User: What does the starting design look like, and how does it sit on its target?
Target, a RelE/ParE family toxin from Bacillota: MTSEYRLIYHKTAVKFIAKLDKTSQERIATGLKGLSSIPPQGDIKKLKGHSDLYRLRIGGFRVIFNIDHQEHVVFIQAVGNRGDIYK
Starting binder, a 94-residue minibinder: MKKLVKELAKEYKKKKEKIEYIKAFLLMDKIIQKNPEVYKSLEKAVESGKPSKAVNAIINLLEKDKDYGKEFKKLSKKTKKNVVLDEIDYLASQ

Predicted structure:
């Protein structure tokens, strides 16, 4: 459907996700589903250090992304994991 | 003509800063996982209520990492400060 945002993945994010176990990959995929909504849904915060970057929290994972509202595209820029350290 | 060149320069600068921030985010992720003292310093910054005073100390710890510290050090001062401040804000919002 053209009424949803398409997710486009930077190679860096794909590489990070590919190294995770299957359970973590499924958890990230489920959490990313909300970003294709209008407006994007999830535990989202605009990053103070950059004007057009956002962070999505998925448990211990953090997803850095930006949005092209005209093209209805969400660019997934990077995924990181800080959950184990912060527990 | 001058106006257009000025607008193109602004767009290039924004793109550069975005790429640099993402690099900083990834480096910080790798360094923190190996260095519990960085986490402890972030925690102290949250507890102090004065995060701007703690930022330089945390940057210095990140730059000392033997695997990724050199690469982190090459980032602009602005990017290093911003990624650390965003991390402190993240912990404070827990």

Model: Its first helix lies across the target's strands and the loop around His50, while its fifth presents acidic side chains to the target's Lys45, Lys48, Arg62 and Arg82. All structures and effects on binding here come from computation, not experiment. Each trial makes one substitution in the incumbent, the best design so far.

User: The binder's Lys14 grazes the target's His50. Is arginine in its place expected to raise or lower binding?

Model: Neither, most likely. Arg14 hydrogen-bonds to His50 through backbone and forms a salt bridge with the target's Asp52, but the binder's Lys18 loses its own bridge there, so the changes may cancel.

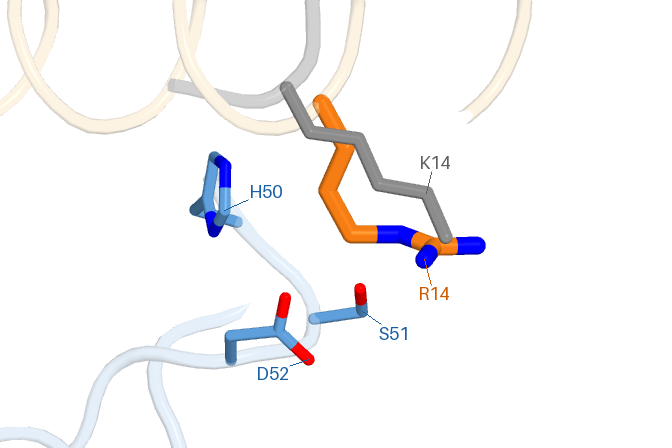
Arginine (orange) in place of Lys14 (gray), with the target's His50, Ser51 and Asp52 in blue. Here and below, any dashes link polar atoms that lie close in one sampled model; the discussion ignores those that don't recur across predictions.

User: Met28 only brushes the target's Arg82. Is predicted binding gained or reduced with aspartate there?

Model: Greatly reduced, and no reliable pose emerges. Despite the nearby arginine, this position may need a nonpolar side chain.

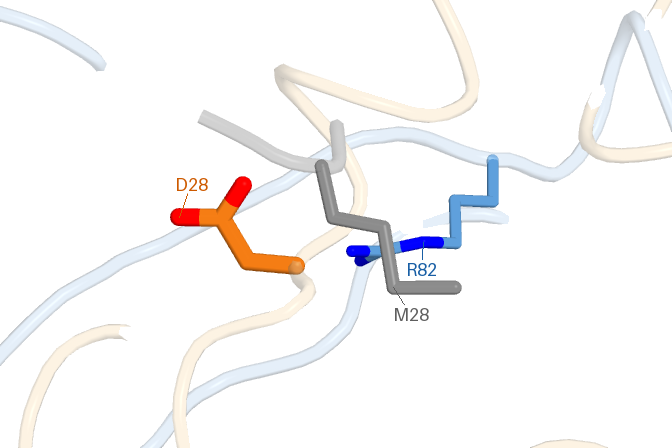
Aspartate in place of Met28, overlaid on the earlier pose, with the target's Arg82.

User: What's the likely effect of phenylalanine in place of that same Met28?

Model: A large predicted gain, making this the incumbent. Phe28 also only brushes Arg82, so direct contact doesn't explain it. The ring may help settle the first helix: the binder's Glu17 now engages the target's His50, while Lys18 shifts to the target's Ser51.

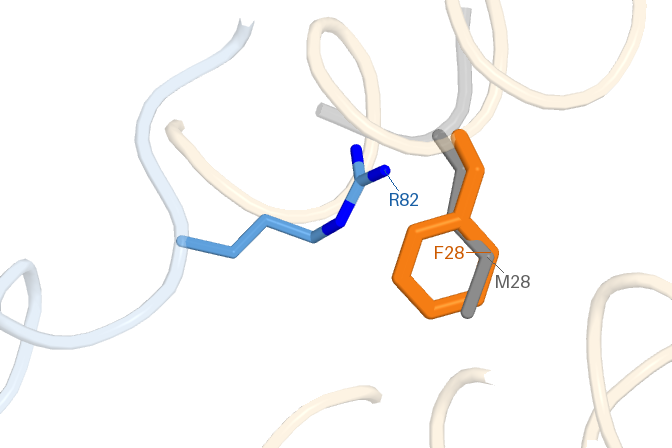
Phenylalanine in place of Met28, with the target's Arg82.

User: Glu17 rests against the target's His50 and hydrogen-bonds to its backbone. Is proline there predicted to improve on the incumbent?

Model: No, it's a large step backward. The pose shifts, and Pro17 merely skims the target's Gln77. Proline cannot make that side-chain bond and probably distorts the helix.

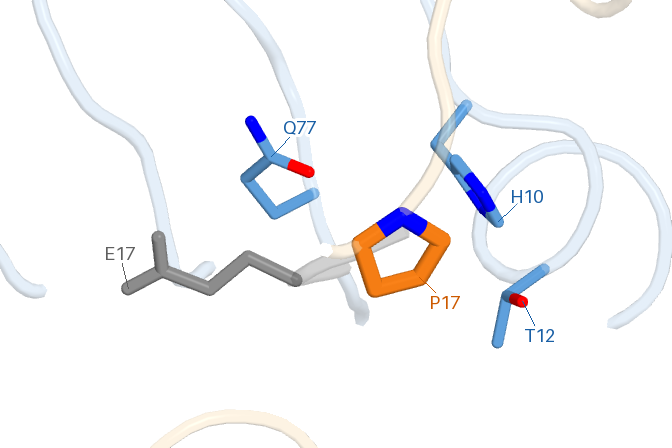
Proline in place of Glu17, with the old binder overlaid on the new pose, and the target's His10, Thr12 and Gln77.

User: Asp86 sits against the target's Leu47 and Lys48, bonding to the lysine's backbone and pairing with its charge. Would tyrosine be expected to raise or lower binding?

Model: Lower it sharply, with no dependable pose. A bulky, neutral ring probably cannot fit where the small carboxylate grips this loop.

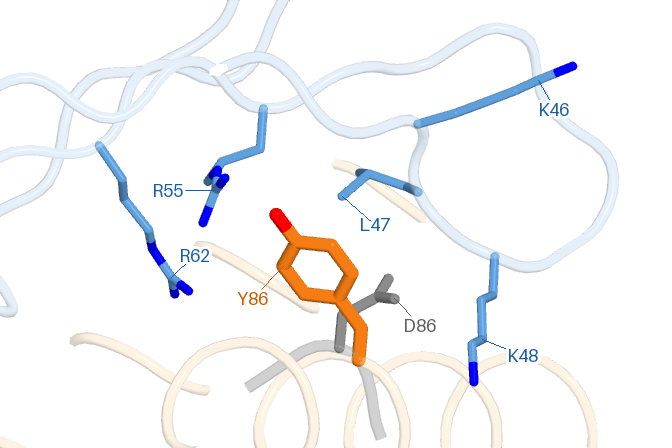
Tyrosine in place of Asp86, with the target's Leu47, Lys48, Arg55 and Arg62.

User: Back at Glu17, the partner of the target's His50, is modelled binding gained or reduced with aspartate?

Model: Reduced. Asp17 touches the target's His50 and Ser51 but lacks the backbone hydrogen bond. The charge is the same, so reach seems to matter.

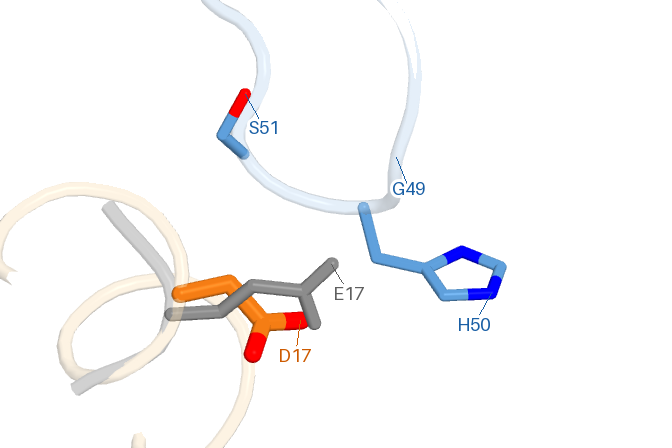
Aspartate in place of Glu17, with the target's Gly49, His50 and Ser51.

User: Lys18 lies against the target's Ser51, Leu53 and Asn66. What's the likely effect of glutamate?

Model: Likely no real change. Glu18 keeps the Leu53 contact and hydrogen-bonds to Asn66, suggesting that positive charge isn't required here.

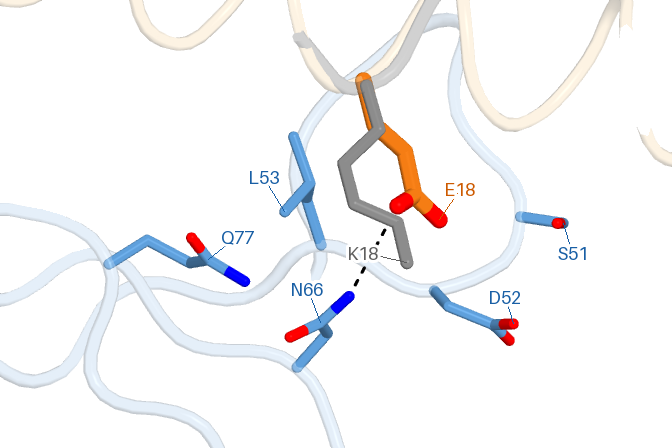
Glutamate in place of Lys18, with the target's Ser51, Leu53 and Asn66.

User: Is arginine in place of Lys18, facing those same three residues, a predicted improvement?

Model: Yes, and it becomes the incumbent. Arg18 keeps all three contacts and adds a hydrogen bond to Ser51's backbone, while the binder's Lys14 settles against the target's Ser51 and Asp52. A snugger fit along the loop may be responsible, though no single contact can be credited.

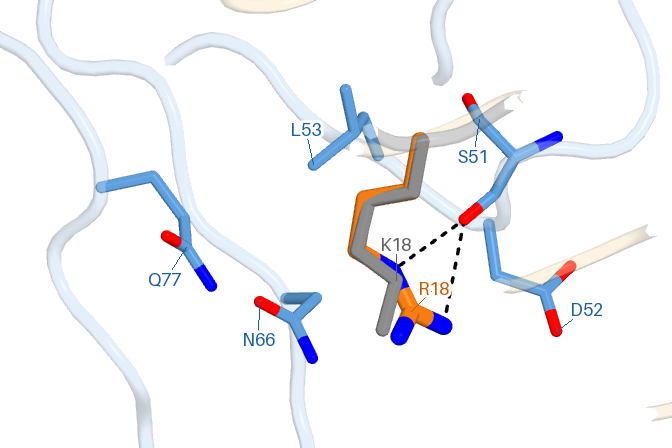
Arginine in place of Lys18, with the target's Ser51, Asp52, Leu53 and Asn66.

User: Leu91 has no consistent contact with the target. Would asparagine be expected to raise or lower binding?

Model: Lower it, most likely, although Asn91 hydrogen-bonds to the target's Arg82. The binder's Gln33 also trades contact with the target's Ile85 for a bond to its Asn81 backbone. Leucine may support the binder's own packing, which asparagine would do poorly.

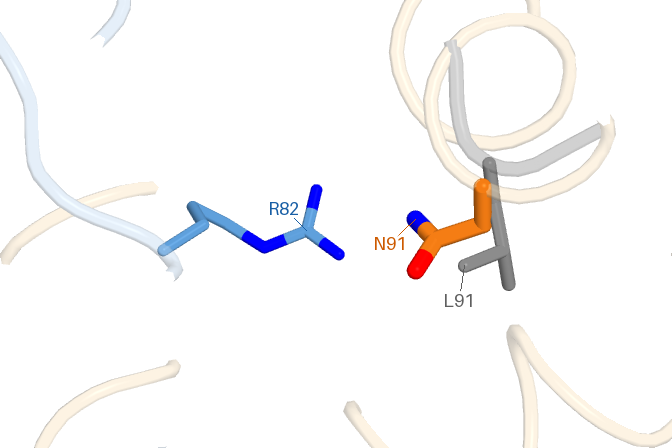
Asparagine in place of Leu91, with the target's Arg82.

User: Phe25 nestles among the target's Arg62, Ile64, Ala78, Val79 and Gly80. Is predicted binding gained or reduced with tyrosine?

Model: Much reduced. Tyr25 hydrogen-bonds to the backbone of Arg62 and Gly80, but loses Val79, and the binder's Glu17 lets go of the target's His50. Accommodating the hydroxyl in this largely nonpolar patch probably nudges the helix out of position.

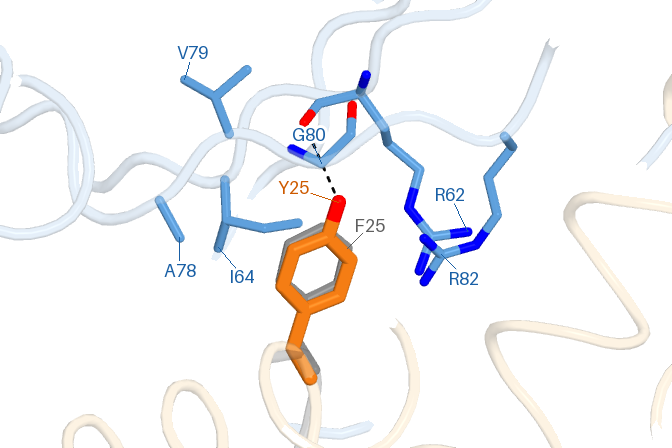
Tyrosine in place of Phe25, with the target's Arg62, Ile64, Ala78, Val79 and Gly80.

User: Tyr90 leans on the target's Arg55, Arg57, Arg62 and Arg82. What's the likely effect of aspartate?

Model: Likely a gain in binding, and this is now the incumbent. Asp90 forms salt bridges with Arg55, Arg57 and Arg62, plus a backbone hydrogen bond with Arg57, although the binder's Glu87 gives up its bridge to Arg62. Such a positive cluster plausibly prefers a carboxylate to a ring.

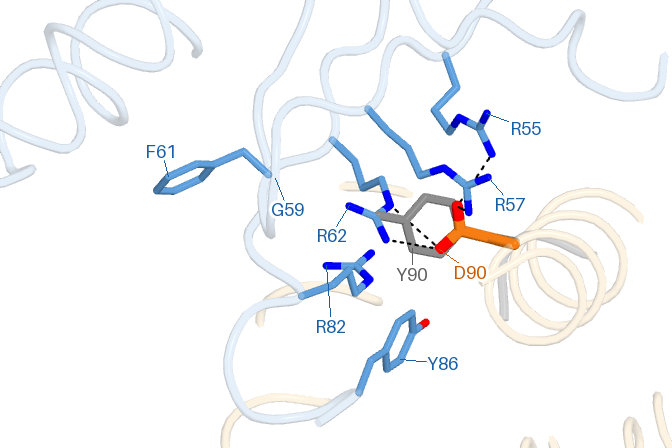
Aspartate in place of Tyr90, with the target's Arg55, Arg57, Arg62 and Arg82.

User: Leu85 touches the target's Lys48. Is phenylalanine there predicted to beat the incumbent?

Model: No, they're roughly equal. Phe85 touches the same lysine, while the binder's Asp86 and Asp89 lose their salt bridges to it. The extra bulk brings no apparent net benefit.

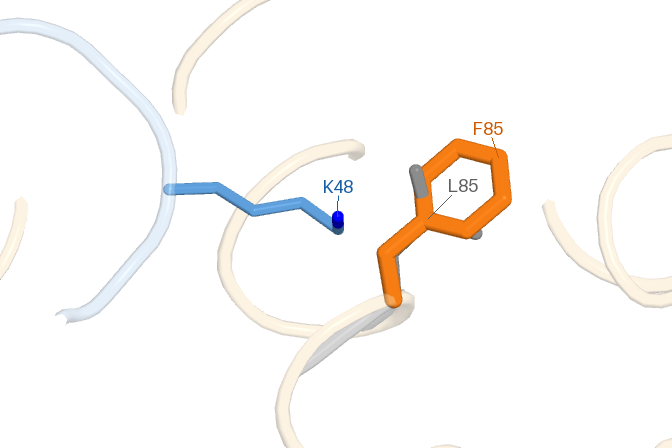
Phenylalanine in place of Leu85, with the target's Lys48.

User: Asp29 contacts the target's Gly80, bonds to its Asn81 backbone and pairs with its Arg82. Would phenylalanine be expected to raise or lower binding?

Model: Lower it, most likely. Phe29 lies against all three and the target's Arg62, but makes neither polar interaction. The binder's Glu17 and Arg18 also lose their hydrogen bonds to the His50 loop. Packing seemingly cannot replace this polar anchor.

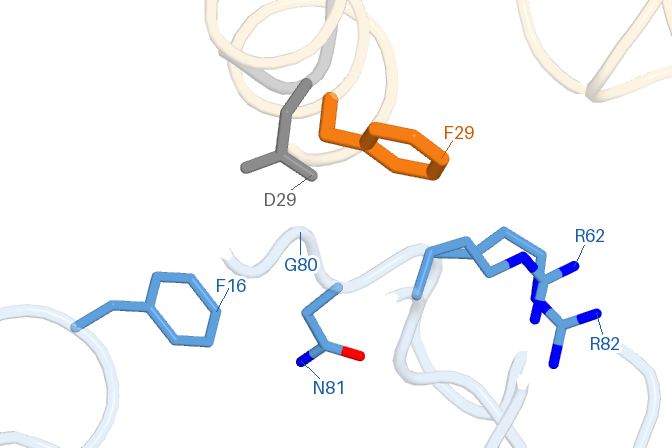
Phenylalanine in place of Asp29, with the target's Arg62, Gly80, Asn81 and Arg82.

User: With valine in place of Leu85, beside the target's Lys48, is modelled binding gained or reduced?

Model: Neither; it's about unchanged. Val85 still reaches Lys48, so a shorter side chain seems sufficient, even though the binder's Asp86 loses its salt bridge.

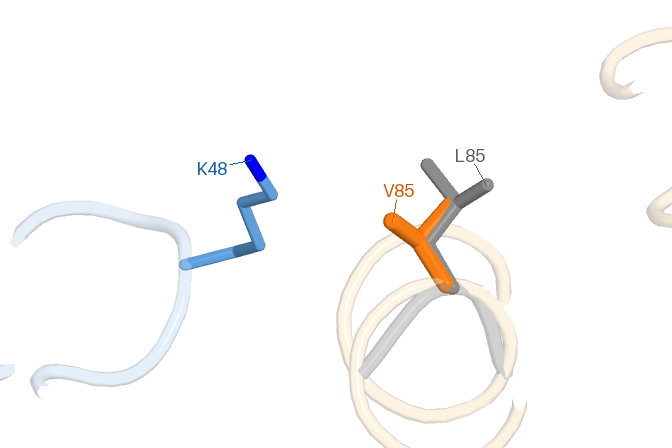
Valine in place of Leu85, with the target's Lys48.

User: Leu26 rests on the target's Thr12 and Ala78. What's the likely effect of glutamate?

Model: Likely no real change. Glu26 keeps the Ala78 contact and hydrogen-bonds to Thr12, which may make up for the lost nonpolar packing.

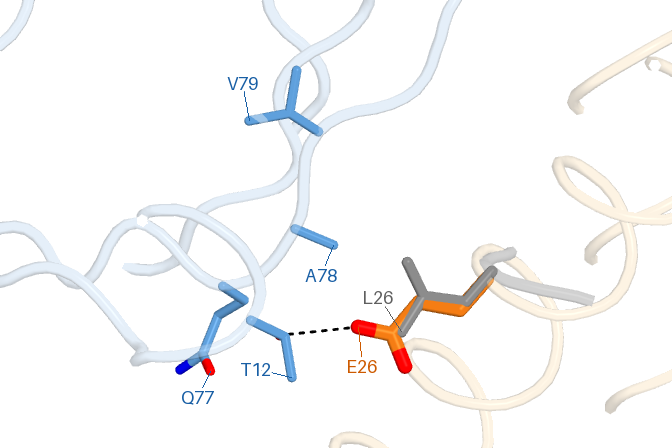
Glutamate in place of Leu26, with the target's Thr12 and Ala78.

User: Is alanine in place of Leu85, again next to the target's Lys48, a predicted improvement?

Model: No, it's roughly level. Even Ala85 touches Lys48. The Asp86 salt bridge goes again, and the binder's Leu91 and Gln94 lose contact with the target's Tyr86, at no evident cost. Size appears to matter little here.

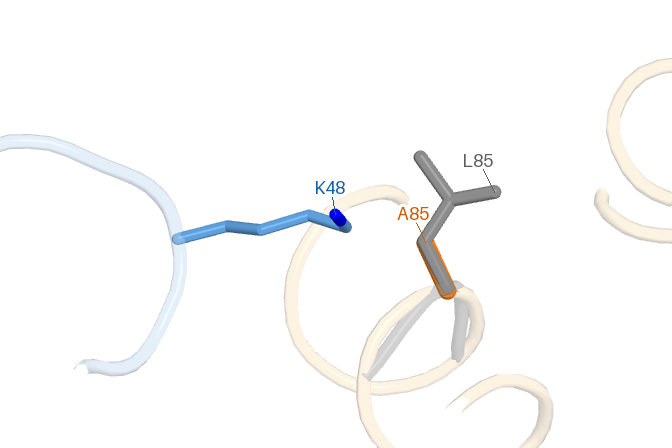
Alanine in place of Leu85, with the target's Lys48.

User: Arg18 contacts the target's Ser51, Leu53 and Asn66 and bonds to the serine's backbone. Would leucine be expected to raise or lower binding?

Model: Neither, most likely. Leu18 keeps the three contacts without the hydrogen bond, so arginine's earlier advantage may owe more to fit than to that bond or its charge.

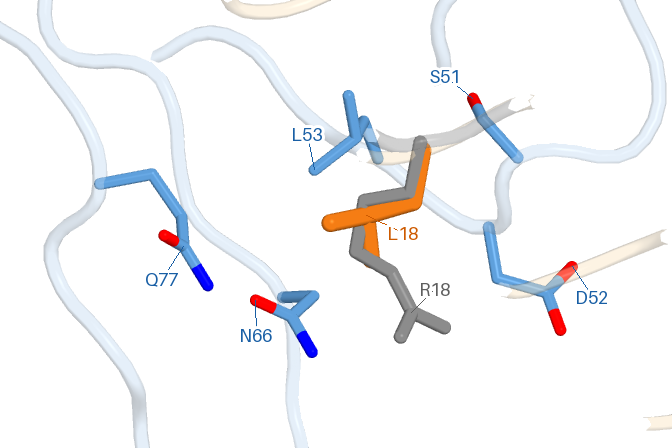
Leucine in place of Arg18, with the target's Ser51, Leu53 and Asn66.

User: Which design comes out best overall?

Model: The one carrying Arg18, Phe28 and Asp90. It is predicted to bind far better than the start, with a confidently modelled interface.
Its sequence: MKKLVKELAKEYKKKKERIEYIKAFLLFDKIIQKNPEVYKSLEKAVESGKPSKAVNAIINLLEKDKDYGKEFKKLSKKTKKNVVLDEIDDLASQ

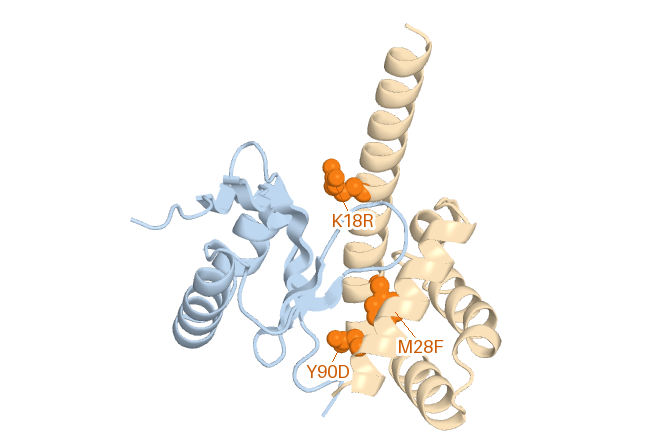
The final complex, with the target pale blue, the binder pale orange and the substituted side chains as orange spheres.

User: What does this target want from a binder?

Model: The predictions favor a nonpolar center with acidic anchors around it. On the binder's first helix, Phe25 fills the patch around the target's Ile64 and Ala78, Glu17 reaches the target's His50 backbone, and Asp29 holds its Asn81 and Arg82. Phenylalanine is favored at 28, despite little direct contact, and arginine or leucine at 18.

On the fifth helix, they favor small acids: Asp86 against the target's Lys48 loop and Asp90 in its cluster of Arg55, Arg57 and Arg62. Binder positions 14, 26 and 85 tolerate the substitutions tried.

They argue against proline or a shorter acid at 17, a hydroxyl on the ring at 25, aspartate at 28, aromatic replacements for Asp29 or Asp86, and asparagine at 91. A new hydrogen bond alone is no assurance of better predicted binding.